A leucine on a loop of the target, the small oxygenase component of salicylate 5-hydroxylase from Pseudomonadota, was the landmark of this site. A 63-residue minibinder laid its first helix against that leucine and ran a strand alongside the neighbouring target backbone.

Target sequence: MTTYRIDVEVRFEIEDLYAEYADVLDTEELERWPKLFVADAFYDVIPRENYERDMPLAIMRCESRAMMQDRVRAIRETLMFEPRFLRHLISSIRITANGSDEFDVTANYAVLETLSDEMTKVLNAGRYVDKLVREDGKLRFKQKRCVYDSSVVPNSLVYPI

Starting binder: GITKEELMKLLQERALDIQQIIIDGYRVYIFSSNPEEVLDFLRENGVDAEKSDPNIIIVELER

Backbone model:
């Protein structure tokens, strides 16, 4: 493992993946979200306390791309959403290579939410703790853990973070 | 009744198959591939819970 061996082109490729991730979610093109992951990927949205204590309870948990696809279908079919604007701000991307085709990535995130006639507020903020792999020449998430900072359970957190 | 913090603490006590938790005011929707296990566990611990859909458990929080 060494961070000083990251090719500049690989770093840009990783940054582009996070930009695409934010765009997919901010435009609510949820059907594109699972396609950013490999078939056996893991995804969760977990409070920092549980993450640090290695406790599994999360407010969203998918253990495969297929489960992510099912979650998108459930969101589309079973829930009514108030119109809102979401904005993912992703920064402070740190990368560690684990061989030639696997990367550990951490990043800070804040998701802003704006409802009609309301001021913009922070919906959720924390750290991504991610694993990326190259699949068929393209980087995809093998793992994404959205470790959020609040000890308070988020209200109405329906969409992926 | 139960508060959302008490509910979350209770749900951590057993390795339940929970896929998503959505809180909407005083109502909590728990999505699970094994909802009967979740329902039984909650009822064993004195929490009123209902099955709403094949994979959804609903809990009403105290006001």
């Amino acid at each position: 493992m060494t961070t000083y061996r990251i090719d500049v082109e690989v770093r840009f490729e990783i940054e582009d993946l996070y930009a695409e991730y934010a765009d997919v979610l901010d435009t609510e093109e949820l059907e594109r979200w699972p396609k950013l992951f490999v078939a056996d990927a893991f995804y969760d949205v977990i409070p920092r306390e549980n993450y640090e204590r290695d406790m599994p309870l999360a407010i969203m948990r998918c253990e495969s791309r297929a489960m992510m696809q099912d979650r998108v279908r459930a969101i589309r079919e079973t829930l009514m959403f108030e119109p809102r604007f979401l904005r993912h701000l992703i920064s402070s991307i740190r990368i560690t290579a684990n061989g030639s085709d696997e990367f550990d990535v951490t990043a800070n995130y804040a998701v802003l939410e704006t409802l009609s006639d309301e001021m913009t507020k922070v919906l959720n903020a924390g750290r991504y703790v991610d694993k990326l792999v190259r699949e068929d020449g393209k980087l995809r998430f093998k793992q994404k853990r959205c470790v959020y900072d609040s000890s308070v359970v988020p209200n109405s957190l329906v969409y992926p973070i | 009744g139960i508060t959302k913090e008490e509910l979350m603490k209770l749900l951590q006590e057993r390795a339940l198959d929970i896929q998503q938790i959505i809180i909407d005011g005083y109502r909590v929707y728990i999505f699970s591939s094994n909802p009967e296990e979740v329902l039984d566990f909650l009822r064993e611990n004195g929490v009123d819970a209902e099955k709403s859909d094949p994979n959804i458990i609903i809990v009403e929080l105290e006001r």

Every structure here was predicted, and every binding outcome was inferred from those structures without measurement.

At the start, Met8, Leu11 and Gln12 of the binder's helix gathered around that leucine, Leu57. On the binder's first strand, Gln19, Ile21 and Ile23 made backbone hydrogen bonds with the target's Arg61, Ile59 and Ser156, respectively. The target's Arg71 met the binder's Gln19, Gln20 and, from the second strand, Phe31. Each design below altered the binder's parent sequence, meaning the best one found up to that point.

The first design put lysine in place of Ile23 and methionine in place of Phe31, and the predicted verdict was strongly detrimental. Ile23 had rested against the target's Val153 and Asn155, and Phe31 against its Arg71. The variant could not be placed reliably on the target. Either the new charge or the loss of the aromatic ring could have been responsible.

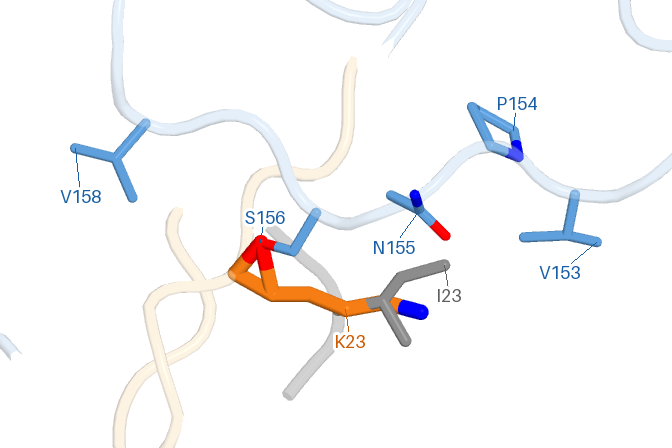
Lysine in place of Ile23 near the target's Val153, Asn155 and Ser156, with the old side chain gray, the new one orange and target residues blue. Each close-up shows one of several predicted models, with close polar atoms joined by dashes; some don't hold up in repeat predictions, and the text doesn't count them.

With valine in place of Ile23 and glutamine in place of Asp24, the computed strength of binding grew. Valine, a branched residue well suited to strands, kept the backbone bond to the target's Ser156 and the contact with Asn155, but lost Val153. Gln24 only brushed the target's Phe81 and Ser156. These contacts did not explain the gain or assign it to either replacement. Both entered the parent sequence.

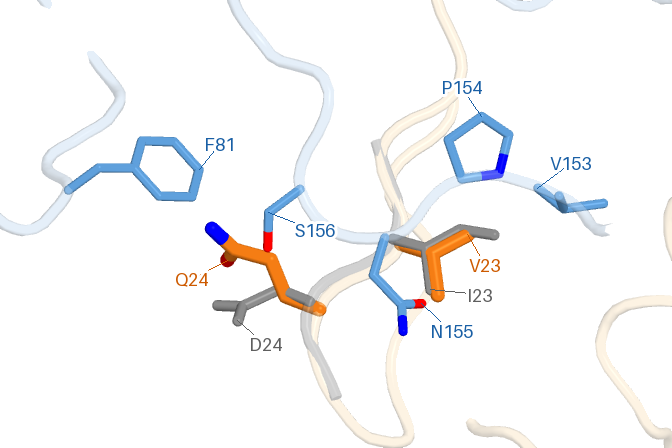
Valine in place of Ile23 and glutamine in place of Asp24, with the target's Phe81, Asn155 and Ser156.

Glycine in place of Gln12 decreased predicted affinity relative to the parent sequence. The glutamine had hydrogen-bonded to the target's Asn50 and lain against Met55 and Leu57, two residues that glycine scarcely reached. Glycine also tends to loosen helices, which may have added to the cost.

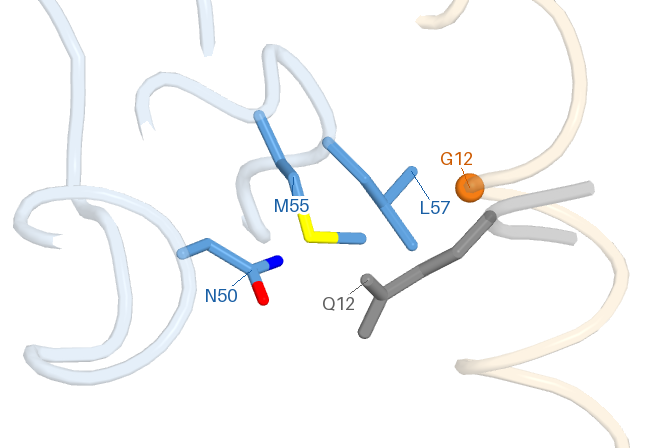
Glycine in place of Gln12, beside the target's Asn50, Met55 and Leu57.

Serine in place of Lys4, together with leucine in place of Gln20, was predicted to be highly detrimental. No trustworthy complex emerged. Lys4 had hydrogen-bonded to the target's Asn155 and Val153 backbone, and Gln20 to its Arg71 and Val158 backbone. Serine has a much shorter reach than lysine, and a leucine side chain cannot form hydrogen bonds, so both were plausible causes.

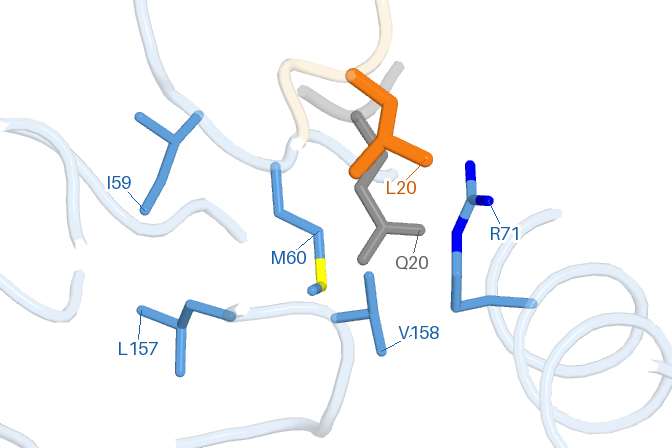
Leucine in place of Gln20, among the target's Met60, Arg71 and Val158.

For tyrosine in place of Gln19 and leucine in place of Ile22, modelled binding weakened sharply. In the parent sequence, Gln19 touched the target's Met67 and hydrogen-bonded to Arg71, while Ile22 lay against the target's Leu79 and Val158. The variant's position was uncertain, so poor fit of the bulky ring or the differently branched leucine remained conjecture.

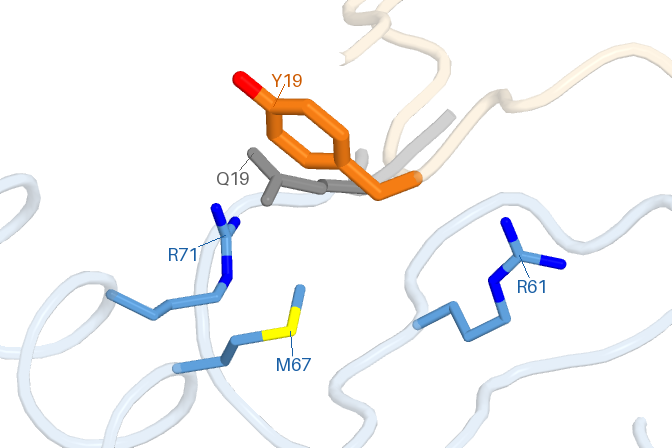
Tyrosine in place of Gln19, near the target's Arg61, Met67 and Arg71.

Aspartate in place of Gln24 and leucine in place of Phe31 left expected affinity far below that of the parent sequence. No dependable binding mode was found. Gln24 had only skimmed the target, and the starting binder had accommodated aspartate there. Suspicion therefore fell on removing the ring that lay against the target's Arg71, although that replacement was not tested alone.

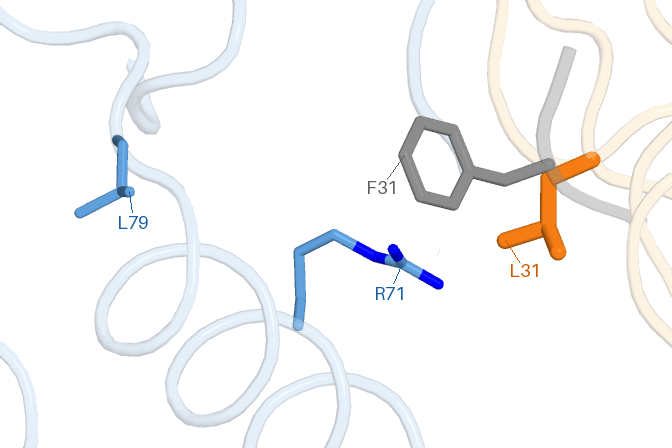
Leucine in place of Phe31, with the target's Arg71 and Leu79.

Lysine in place of Leu16 was computed to be strongly beneficial. The leucine, on the binder's helix, had made no consistent contact, whereas lysine lay against the target's Arg61. Since both are positively charged, the benefit may have come from a reseating of the helix: Ala15 now met the target's Pro56 and Leu57, and Gln12 traded its bond to Asn50 for one to the Leu57 backbone. Lys4 and Ile22 lost their packing against the target's Val153 and Val158, respectively. Lys16 was carried forward.

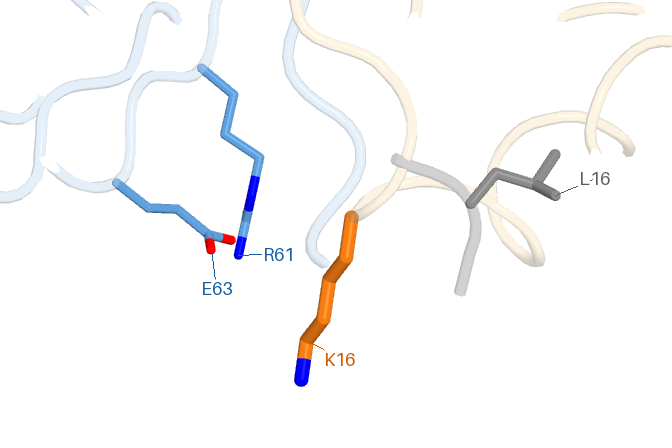
Lysine in place of Leu16 near the target's Arg61 and Glu63, with the old binder laid onto the new pose.

With threonine in place of Ile18, the predicted strength of binding shrank. This loop residue went from grazing the target's Leu57 and Arg61 to resting against Leu57, so the contacts did not account for the decline.

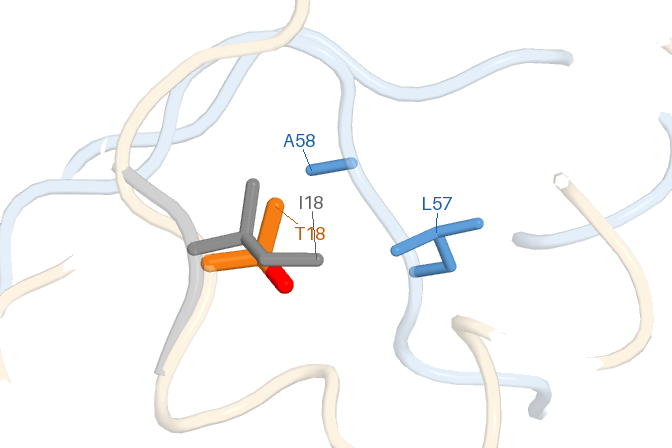
Threonine in place of Ile18, beside the target's Leu57 and Ala58.

Asparagine in place of Val23 and histidine in place of Gln24 greatly decreased computed affinity. Val23 had paired with the backbone of the target's Ser156 and touched Asn155, while Gln24 made only glancing contacts. The variant had no credible placement. Asparagine favors strands less than valine does and may have disturbed the pairing, but histidine could have contributed too.

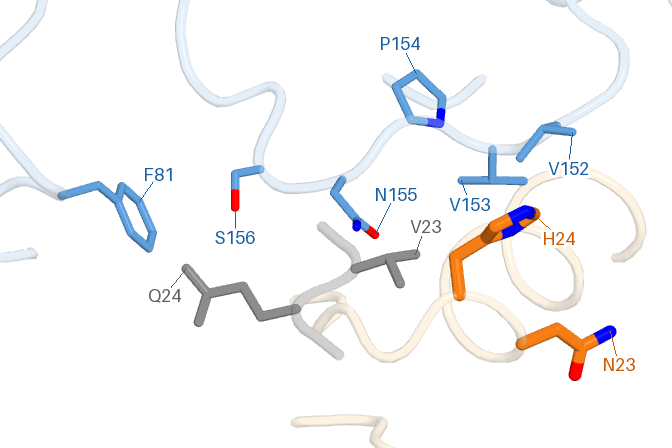
Asparagine in place of Val23 and histidine in place of Gln24, laid onto the earlier design's pose near the target's Phe81, Asn155 and Ser156.

For serine in place of Met8, the modelled verdict was severely detrimental. Methionine had spanned the target's Leu57 and Val153, nonpolar residues from separate loops, whereas serine hardly reached even Leu57. A small polar group probably left that space unfilled, and new contacts from Ile22 to the target's Leu79 and Val158 did not compensate.

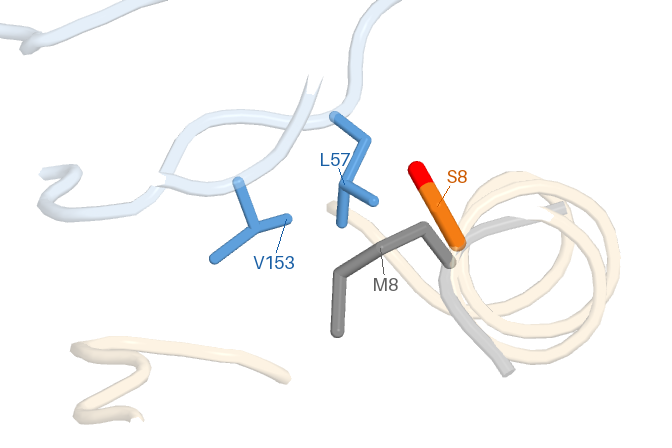
Serine in place of Met8, with the target's Leu57 and Val153.

With phenylalanine in place of Gln20, binding was predicted to weaken greatly. The ring lay against the target's Met60, Arg71, Leu157 and Val158, but glutamine's hydrogen bonds to Arg71 and to the backbone of Leu157 and Val158 were gone. The binder's Phe31 also lost Arg71. This spot apparently needed a polar partner despite its nonpolar lining.

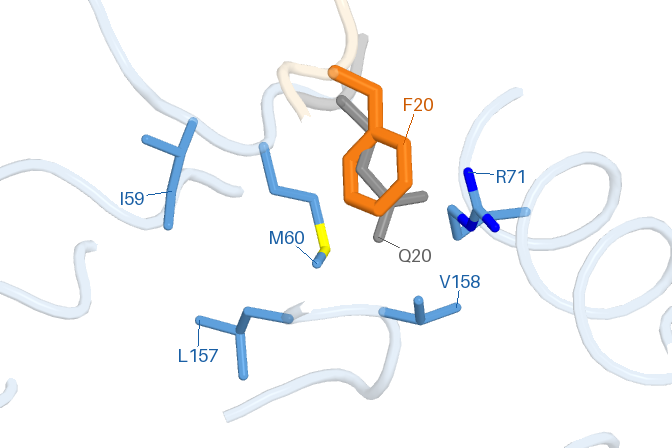
Phenylalanine in place of Gln20, among the target's Met60, Arg71, Leu157 and Val158.

Glutamate in place of Ile22 took expected affinity far below the parent sequence's. Neither side chain made much direct contact, but other interactions suffered: Gln20 lost its bond to the target's Val158, Val23 its pairing with Ser156, and Phe31 its contact with Arg71. A charge in these largely nonpolar surroundings may have shifted the strand.

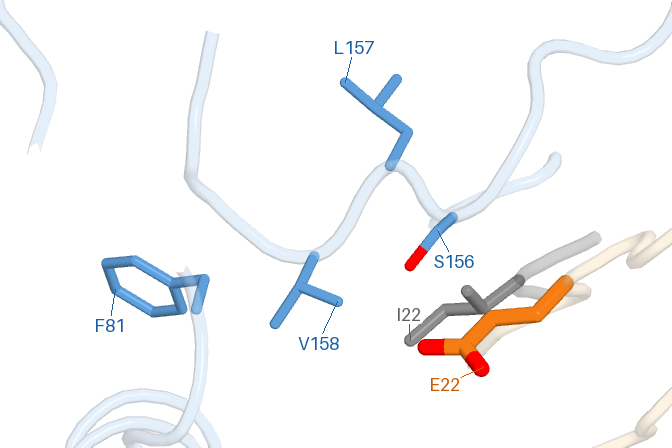
Glutamate in place of Ile22, near the target's Ser156, Leu157 and Val158.

Glutamate in place of Gln24 was predicted to be inconsequential. It gained packing and a hydrogen bond with the target's Ser156, and Ile22 reached the target's Leu79. A new hydrogen bond often merely replaces one to water, which may be why it brought no clear benefit. The parent sequence kept Gln24.

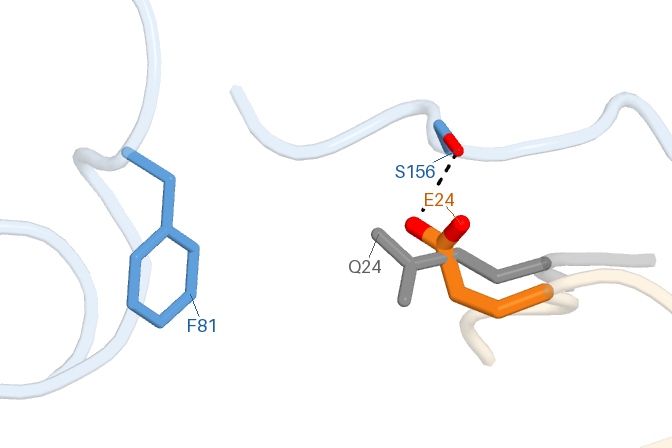
Glutamate in place of Gln24, beside the target's Phe81 and Ser156.

For proline in place of Gln20, computed binding strength fell steeply. The binder found no convincing position on the target. Proline could not supply glutamine's side-chain hydrogen bonds, and its ring, which restricts the backbone and removes the amide hydrogen, probably distorted the strand as well.

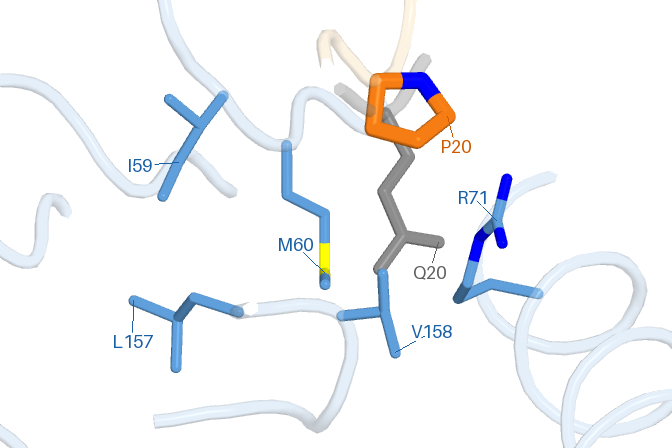
Proline in place of Gln20, with the target's Ile59, Met60, Arg71 and Val158.

Phenylalanine in place of Ala15 greatly decreased modelled affinity. Alanine had sat against the target's Pro56 and Leu57, yet the much larger ring only grazed Leu57. Gln12 switched from the target's Leu57 backbone back to Asn50, and Lys4 regained contacts with the target's Val153 and Asn155. The likely reading was that the ring did not fit and pushed the helix toward its earlier arrangement.

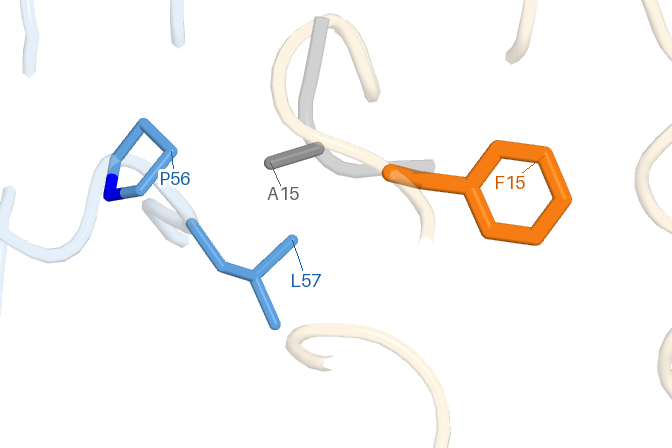
Phenylalanine in place of Ala15, next to the target's Pro56 and Leu57.

Glutamine in place of Lys4, combined with aspartate in place of Phe31, was computed to make little difference. Gln4 kept the hydrogen bond to the target's Val153 backbone and added packing against that residue, while Asp31 exchanged ring packing for a salt bridge with the target's Arg71. The backbone of the binder's Gly25 gained a bond to the target's Asn155, and Gln20 lost one to its Leu157. Both replacements might have been neutral, or they might have cancelled. The parent sequence was unchanged.

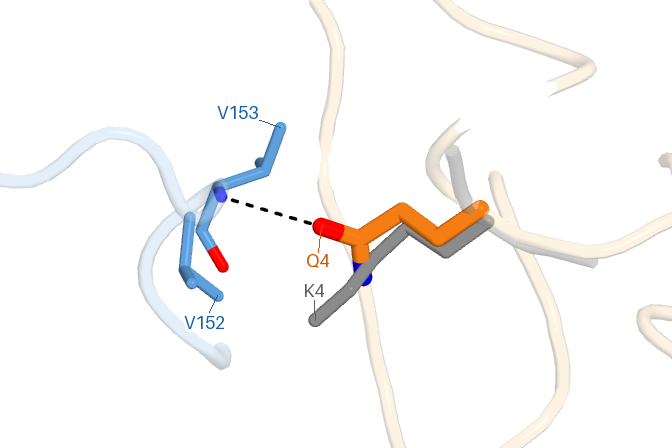
Glutamine in place of Lys4, near the target's Val152 and Val153.

With isoleucine in place of Gln19 and glutamate in place of Ile21, the predicted strength of binding shrank drastically. Both original residues had paired with the target's strand, with Gln19 also touching its Met67 and Ile21 its Leu57. No reliable complex was obtained. A charge beside Leu57 was a reasonable suspect, but the two effects could not be separated.

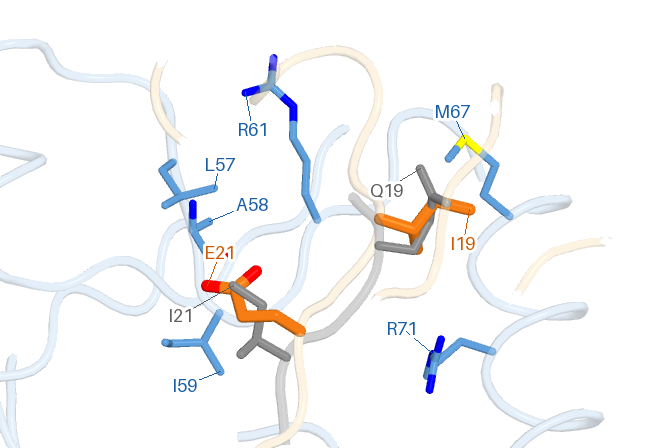
Isoleucine in place of Gln19 and glutamate in place of Ile21, with the target's Leu57, Ile59, Arg61 and Met67.

Glutamine in place of Lys4, this time alone, increased predicted affinity relative to the parent sequence. Gln4 again both hydrogen-bonded to and lay against the target's Val153, perhaps because a neutral side chain settled more easily beside valine. Gly25 again bonded to the target's Asn155, and Ile22 regained its contact with Val158. The replacement was kept. By comparison, Asp31 appeared to have offset this benefit in the earlier pair, despite its salt bridge.

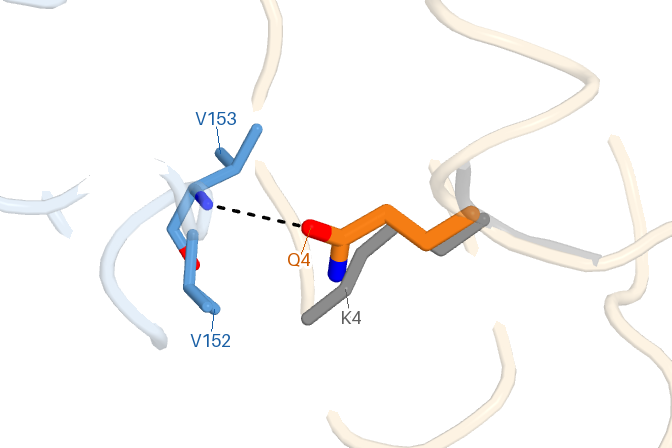
Glutamine in place of Lys4, beside the target's Val152 and Val153.

That design was the best overall, carrying Gln4, Lys16, Val23 and Gln24. Its interface was modelled with confidence, and it was predicted to bind far better than the starting binder.

Final binder: GITQEELMKLLQERAKDIQQIIVQGYRVYIFSSNPEEVLDFLRENGVDAEKSDPNIIIVELER

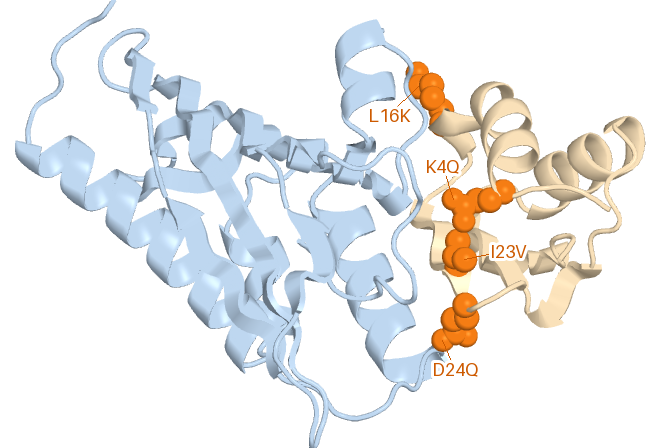
The whole final complex, with the target pale blue, the binder pale orange and the side chains that differ from the start as orange spheres.

Taken together, the predictions favored a helix fitted closely to the target's Leu57 and Val153 loops. On the binder, that meant glutamine at position 4, a long nonpolar side chain at 8 alongside Leu11, a hydrogen-bonding glutamine at 12, a small residue at 15 and lysine at 16. They also favored a strand paired with the target's Arg61, Ile59 and Ser156 through binder positions 19, 21 and 23. Gln20 supplied hydrogen bonds to the target's Arg71 and Val158, and Phe31 lay against that arginine. Branched nonpolar residues at binder positions 21 to 23 suited the strand, although only 22 was tested alone, and position 24 accepted glutamine or glutamate.

The predictions argued against trimming the binder's Met8 or Gln12, adding bulk at Ala15, putting threonine at 18 or introducing a negative charge at 22. At position 20 they disfavored both proline and an aromatic ring, whose added packing did not make up for glutamine's hydrogen bonds.